Nanobody design against a Chitinophaga DUF4440 domain-containing protein

Target, the DUF4440 domain-containing protein from Chitinophaga: MNLTATASSMIIDFHVDIAKWFRADESLSKDQLLQYFSADFHMEGPGGNTMGLSELAAWLPVAQGSRPDIVITIDKLEVFSTFHHTLAYYEEKQEMKDKTTVRRSSAVFRMEDGKLKWWQLKEEWI

Starting nanobody, numbered sequentially along the chain like the target: QVQLVESGGGLVQPGGSLRLSCVDSRSTSLILAINWYRQAPGKERELVAALLLFFEPDYADSVKGRFTISRDNAKNTVYLQMRDLKPEDTAVYYCNLPTFRNPGGGPWGQGTQVTVSS

In silico complex, binder last:
């Protein structure tokens, strides 16, 4: 398995999926979105809010349909693998009808039961 | 039943400031999203500010630049800071959490009265 290619695809595919979720595309379930993440997932969002998987799961229904015109673009994606972890840096641009935001993300992935999982995430406004 | 509770309203002169608070009465759950609404006598309730975790806040054009929504996670409280208040801001202010599956929001609390008069 090429872990850098796998992590790159996960990052792109997740942002396609989460954009569908924000647009209320009913072809996705909450469980499909949560499968990207480790049971031990932890993140720090922009502004310093921290959450684990259970809080993310609570957030998803609140966020569903919240941004019906959103377009998400991933840019400056760099991925590095060590023996035990895969690290990624990227920028996420979110465009809505009258607003554009950009955040920089630092992510750590690890192998769990033969599958690569999102383990750590930090996001910052830029 | 869980209900969001508004406070911080009052009587203020034009140009004055107030900070409204919104608290989840159930306690310590992280507030993931809050909308602020207002309703003047004889008018429909209107959205003035919206906060959803991981997004920048949104504001109605009539309050943009004067109102700021923020969150204090240590107190599990969301605030609406209102500056440069005008008589047309006079209303009962409510916080609520509409979702895609409950776009009307509710149940509604009693709200907090803001009165701007000279």
């Amino acid at each position: 398995m090429n872990l850098t290619a796998t992590a790159s695809s996960m990052i792109i595919d997740f942002h396609v999926d989460i954009a569908k979720w924000f647009r209320a595309d009913e072809s996705l379930s909450k469980d499909q979105l949560l499968q990207y993440f480790s049971a031990d997932f932890h993140m720090e969002g922009p502004g310093g809010n921290t959450m684990g998987l259970s809080e993310l799961a609570a957030w998803l229904p609140v966020a569903q349909g919240s941004r019906p015109d959103i377009v998400i673009t991933i840019d400056k994606l760099e991925v590095f693998s060590t023996f035990h972890h895969t690290l990624a840096y990227y920028e996420e641009k979110q465009e809505m009808k009258d607003k554009t935001t950009v955040r920089r993300s630092s992510a750590v992935f690890r192998m769990e039961d033969g599958k690569l999982k999102w383990w750590q995430l930090k996001e910052e406004w830029i | 039943q869980v209900q969001l509770v508004e406070s911080g309203g009052g009587l203020v002169q034009p140009g004055g400031s107030l900070r409204l608070s919104c608290v989840d009465s159930r306690s310590t759950s992280l507030i993931l999203a809050i909308n602020w609404y207002r309703q003047a006598p004889g008018k429909e309730r209107e959205l003035v500010a919206a906060l959803l975790l991981f997004f920048e806040p949104d504001y109605a054009d009539s309050v943009k630049g004067r109102f700021t929504i923020s969150r204090d996670n240590a107190k599990n409280t969301v605030y609406l800071q209102m500056r440069d208040l005008k008589p047309e801001d006079t209303a009962v202010y409510y916080c609520n959490l509409p979702t895609f599956r409950n776009p009307g929001g509710g149940p509604w609390g009693q709200g907090t009265q803001v009165t701007v008069s000279s």

All structures and binding effects described here were computed, and none was observed in an experiment.

1. The binder swaps L53→P and E56→K, both in CDR2, made the modelled interface deteriorate relative to the starting design. L53 had rested against target N49 and made a backbone hydrogen bond to target W59, while E56 had lain against target T101 and W125. The variant could not be placed with confidence. Proline restricts the backbone and lacks an amide hydrogen, and lysine brings a positive charge near target K99, so either swap could have been responsible. The starting design remained the current lead.

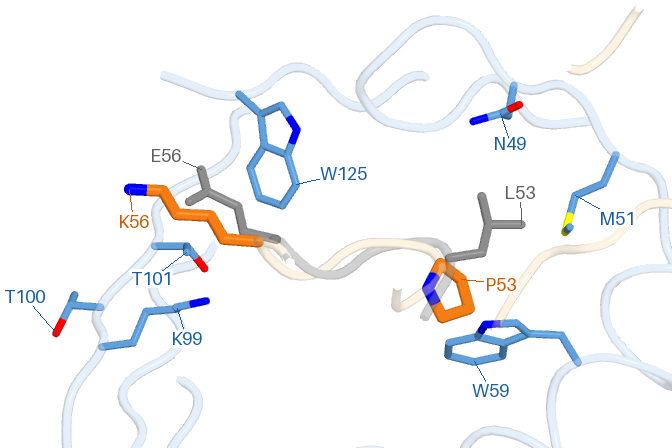
L53→P and E56→K laid onto the earlier pose near target N49, W59, T101 and W125, with old side chains in gray, new ones in orange and target residues in blue. These views use one predicted model apiece and draw its polar contacts as dashes; the text follows the consensus of the predictions, so the two can differ.

2. With L52→I and E56→P in CDR2, the modelled interface improved. Binder L52 had touched target A63, whereas I52 only brushed W59, V62, S66 and R67. Binder P56 gave up the contact with target W125 but kept T101, settled against K99 and made a backbone hydrogen bond to R67. Proline may have steadied the loop in a useful shape, though its effect could not be separated from that of the isoleucine. Both swaps were carried forward in the current lead.

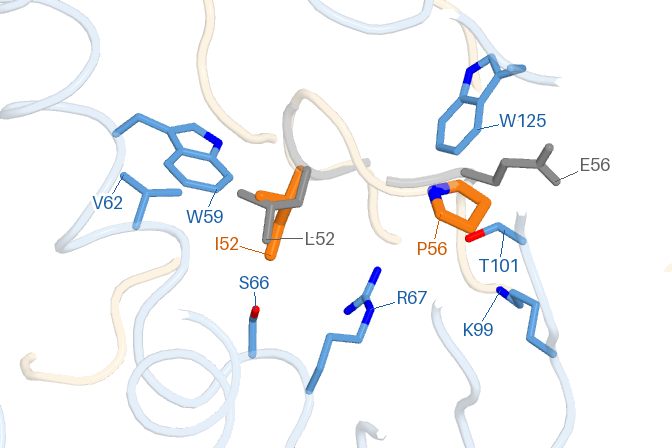
L52→I and E56→P with target W59, V62, S66, R67, K99, T101 and W125.

3. The single CDR2 swap F55→Q improved the modelled interface by a large margin. The binder's phenylalanine had leaned on target F22 and R67. Glutamine kept the F22 contact and formed hydrogen bonds to target R67 and Q94. Nearby, binder I52 closed onto target V62, and binder F54 lost touch with target W59. The likely explanation was that this site held polar groups that an aromatic ring could cover but an amide could pair with. Q55 became part of the current lead.

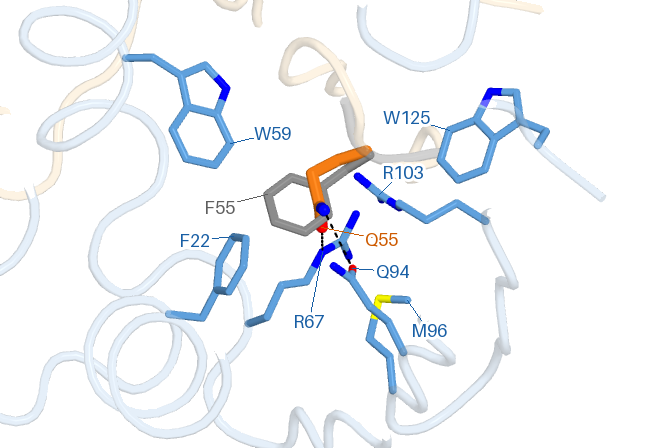
F55→Q among target F22, W59, R67, Q94, M96, R103 and W125.

4. Combining D58→E in CDR2 with F100→L in CDR3 caused the modelled interface to deteriorate sharply. Binder E58 kept the salt bridges to target R67 and K99 and no longer sat close to the like charge of target D98, which looked harmless. Binder F100 had touched target A24 and Q64 and shared a backbone hydrogen bond with P61, whereas L100 touched only E55. Binder N73 also lost its hydrogen bond to target N49, although binder L30 and I52 gained contacts. Losing the aromatic ring may have mattered, but a cost from the longer acid could not be excluded. Neither swap was kept.

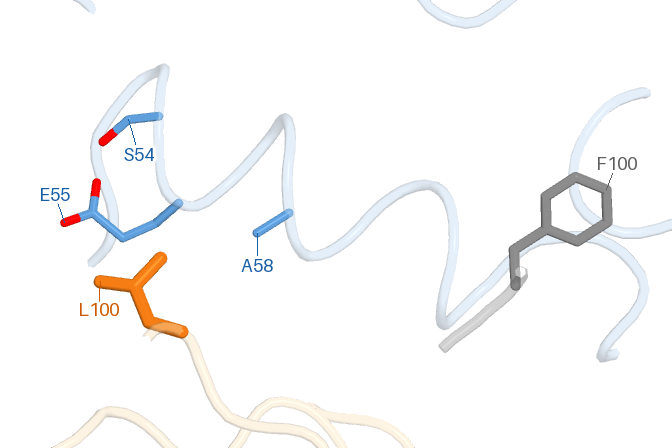
F100→L beside target S54, E55 and A58, with the old binder laid onto the new pose.

5. A large deterioration of the modelled interface followed the CDR2 swaps Q55→N and D58→E. No reliable binding arrangement emerged to compare with the hydrogen bonds of binder Q55 or the salt bridges of binder D58. Asparagine carries the same amide as glutamine on a shorter arm, so it may have been unable to span target R67 and Q94. However, E58 had now appeared in two much poorer designs and remained a suspect too. The current lead was unchanged.

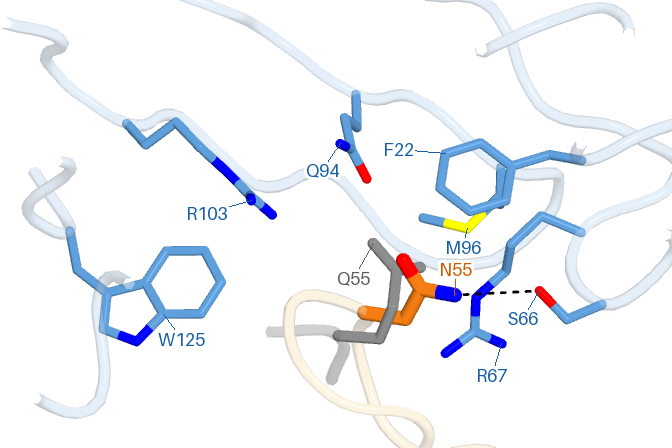
Q55→N with target F22, S66, R67, Q94, M96, R103 and W125.

6. When A33→I in CDR1 was paired with I52→E in CDR2, the modelled interface deteriorated greatly. In the current lead, binder I52 sat against target V62 and binder A33 just grazed the same residue. The variant's position on the target was uncertain. A carboxylate beside valine would be poorly solvated, and a branched side chain at 33 might crowd the space, but these remained inferences about swaps tested together. Both were dropped.

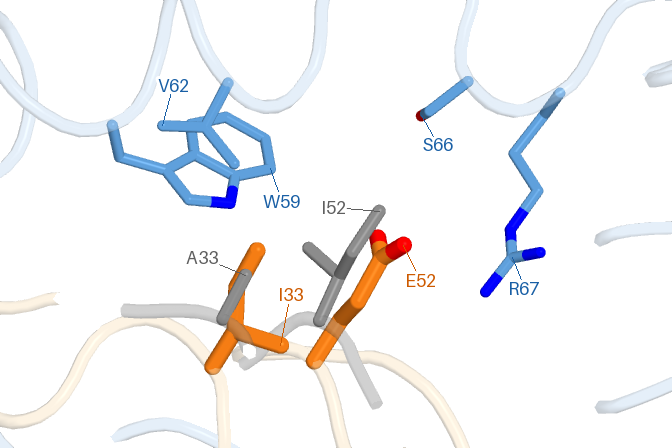
A33→I and I52→E near target W59, V62, S66 and R67.

7. The modelled interface deteriorated with F54→W alone, in CDR2. Binder F54 had lain across target M43, G45, P46, N49 and M51, with a backbone hydrogen bond to R103. Tryptophan preserved nearly all of this, trading the N49 contact for one with W59. That exchange did not clearly explain the result, though the larger ring may have fitted less comfortably on a surface shaped by glycine, proline and methionine. The current lead kept F54.

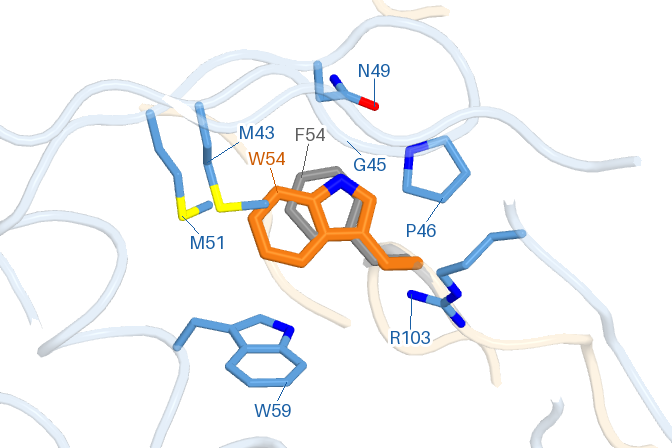
F54→W against target M43, G45, P46, N49, M51, W59 and R103.

8. Introducing L53→W and P57→F into CDR2 led to a steep deterioration of the modelled interface. Binder L53 had contacted target N49 and bonded through its backbone to W59, and the backbone of binder P57 had bonded to target K99. No dependable placement was found for the variant. Tryptophan may have been too bulky, or removing proline may have loosened the loop that presented these backbone groups. Neither swap went forward.

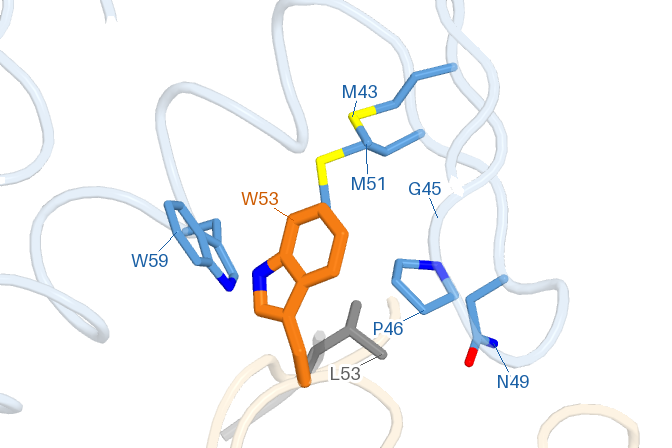
L53→W laid onto the earlier pose, with target M43, G45, P46, N49, M51 and W59.

9. On its own, F54→N made the modelled interface deteriorate severely, leaving the nanobody without a well-defined position. A small polar amide would be expected to cover little of the largely nonpolar target patch around M43, P46 and M51. Asparagine could in principle still have made the backbone bond to target R103, so the loss pointed to the ring itself. Together with design 7, this suggested a need for both hydrophobicity and the appropriate size. F54 stayed.

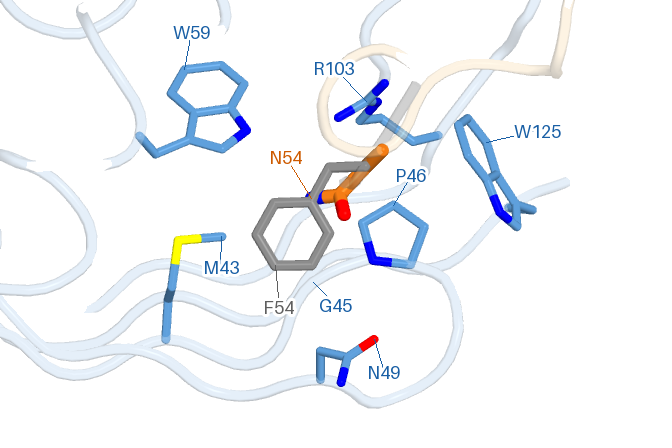
F54→N laid onto the earlier pose, with target M43, G45, P46, N49, W59, R103 and W125.

10. The CDR2 pair I52→V and P57→Y also produced a large deterioration of the modelled interface, and its docking was too uncertain to read contacts from. Valine shortened the binder side chain that had reached target V62, while tyrosine replaced the proline whose backbone had bonded to target K99. As in design 8, an aromatic residue at 57 accompanied a much poorer result, but again it had not been tested alone. The current lead stood.

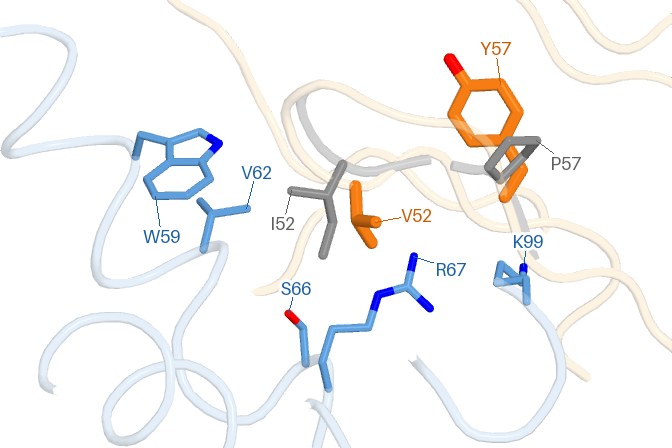
I52→V and P57→Y laid onto the earlier pose, near target W59, V62, S66, R67 and K99.

11. With A33→I in CDR1 and F54→I in CDR2, the modelled interface deteriorated markedly. The nanobody adopted a different pose. Binder I33 met target F80 and L87 instead of grazing V62, and binder I54 lay against target H42, M43, E44, Q120 and K122, its backbone bonding to Q120 instead of R103. These new contacts did not make up for the original arrangement. A branched aliphatic side chain may have been a poor substitute for the flat ring, or I33 may have obstructed the earlier fit. Both swaps were discarded.

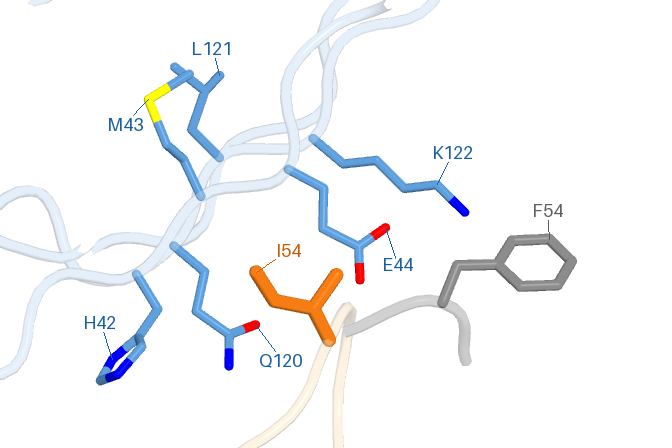
F54→I with target H42, M43, E44, Q120, L121 and K122, the old binder laid onto the new pose.

12. Q55→D, made alone in CDR2, brought a major deterioration of the modelled interface, with no trustworthy pose. An acid near target R67 might have seemed attractive, but aspartate is shorter than glutamine, cannot donate a side-chain hydrogen bond and is costly to bury beside target F22. Considered with the phenylalanine and asparagine variants, this suggested that the site favored a neutral polar group with enough reach. The current lead retained Q55.

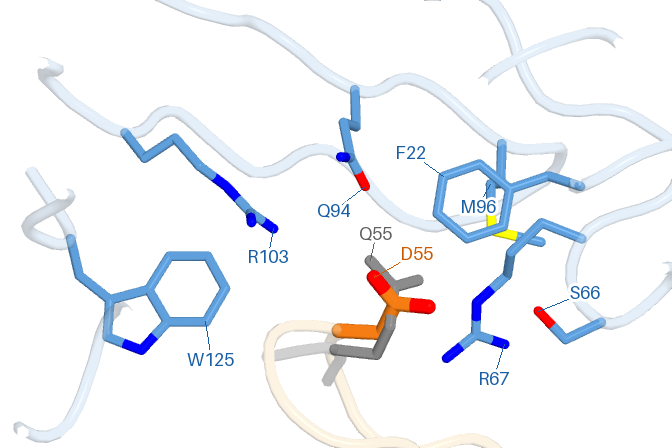
Q55→D with target F22, S66, R67, Q94, M96, R103 and W125.

13. The CDR3 swaps P98→V and F100→Y improved the modelled interface. Binder V98 only skimmed target V62, as proline had. Binder Y100 left the contacts that F100 had made with target A24, Q64 and P61 and lay against the helix at S54, E55 and A58. Binder L30, in CDR1, also gained contacts with target N49, M51 and E55. Releasing the proline may have let the loop shift, and tyrosine may have suited the partly polar helix face, but neither contribution was isolated. Both swaps entered the current lead.

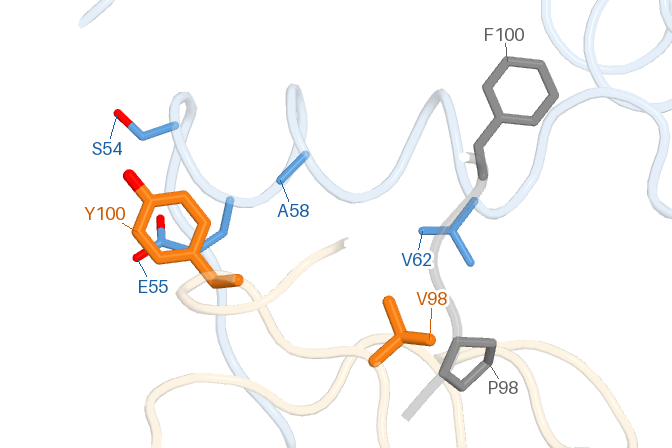
P98→V and F100→Y beside target S54, E55, A58 and V62, with the old binder laid onto the new pose.

14. For F54→N in CDR2 with Y100→R in CDR3, the modelled interface deteriorated drastically. The design lost the binder rings that had covered the target's M43 patch and its S54 to A58 helix face, and it could not be positioned with any certainty. Since N54 alone had been very damaging in design 9, it could plausibly account for this result, which said little about arginine at 100. Neither swap was adopted.

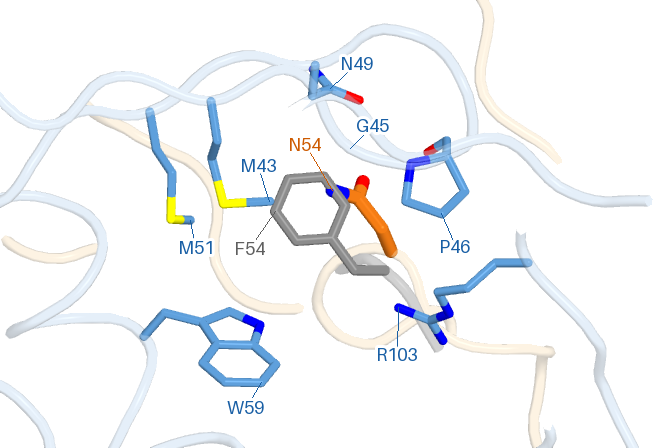
F54→N laid onto the earlier pose, with target M43, G45, P46, N49, M51, W59 and R103.

15. Restoring two starting residues, P56→E in CDR2 and Y100→F in CDR3, made the modelled interface deteriorate. Binder F100 touched the same target residues as tyrosine had: S54, E55 and A58. Binder E56 kept the backbone bond to target R67 and the T101 contact, but lost proline's packing against R67, M96 and K99. Its neighbor Q55 gave up target F22 and the hydrogen bond to Q94, instead bonding to S66 and leaning on R67. This suggested that P56 helped to position Q55, although the missing tyrosine hydroxyl could also have contributed. The current lead was retained.

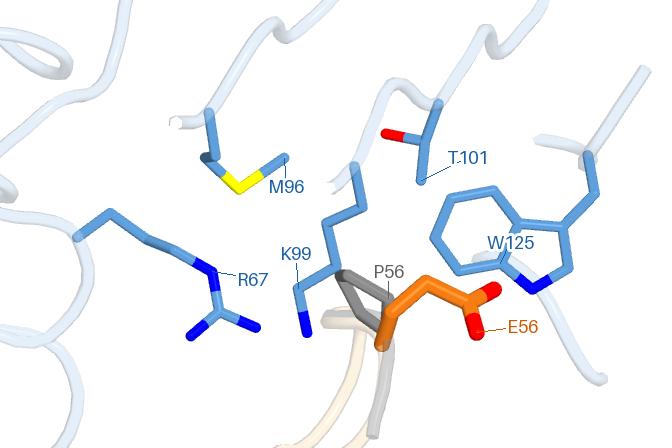
P56→E with target R67, M96, K99, T101 and W125.

Design 13 was the best overall, carrying L52→I, F55→Q, E56→P, P98→V and F100→Y. Its modelled interface was confidently predicted and greatly improved over the start.

Final nanobody: QVQLVESGGGLVQPGGSLRLSCVDSRSTSLILAINWYRQAPGKERELVAALILFQPPDYADSVKGRFTISRDNAKNTVYLQMRDLKPEDTAVYYCNLVTYRNPGGGPWGQGTQVTVSS

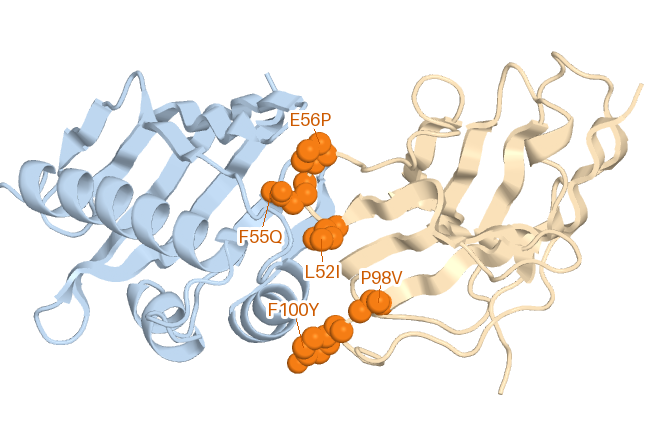
The whole final complex, with the target in pale blue, the binder in pale orange and the side chains that differ from the start as orange spheres.

The predictions favored an interface carried mainly by CDR2. The clearest preferences were for phenylalanine at binder 54, covering target M43, G45, P46, N49 and M51, and glutamine at binder 55, resting on target F22 and bonding to R67 and Q94. Around these, the favored design had aliphatic I52 and L53 against target V62 and W59, prolines at 56 and 57 with backbone bonds to target R67 and K99, and D58 forming salt bridges with that same basic pair. Binder L30, L32 and Y100, the last introduced with V98, covered the target helix spanning S54 to V62. In the framework, binder K64 paired with target D98, and N73 bonded to target N49 and the backbone of G47.

Single swaps argued against tryptophan or asparagine at binder 54 and against phenylalanine or aspartate at 55. The predictions also disfavored designs with isoleucine at 33 or 54, glutamate or valine at 52, proline or tryptophan at 53, asparagine at 55, a charge at 56, an aromatic at 57, glutamate at 58 or a nonaromatic residue at 100, but those warnings rested on paired swaps and were less certain.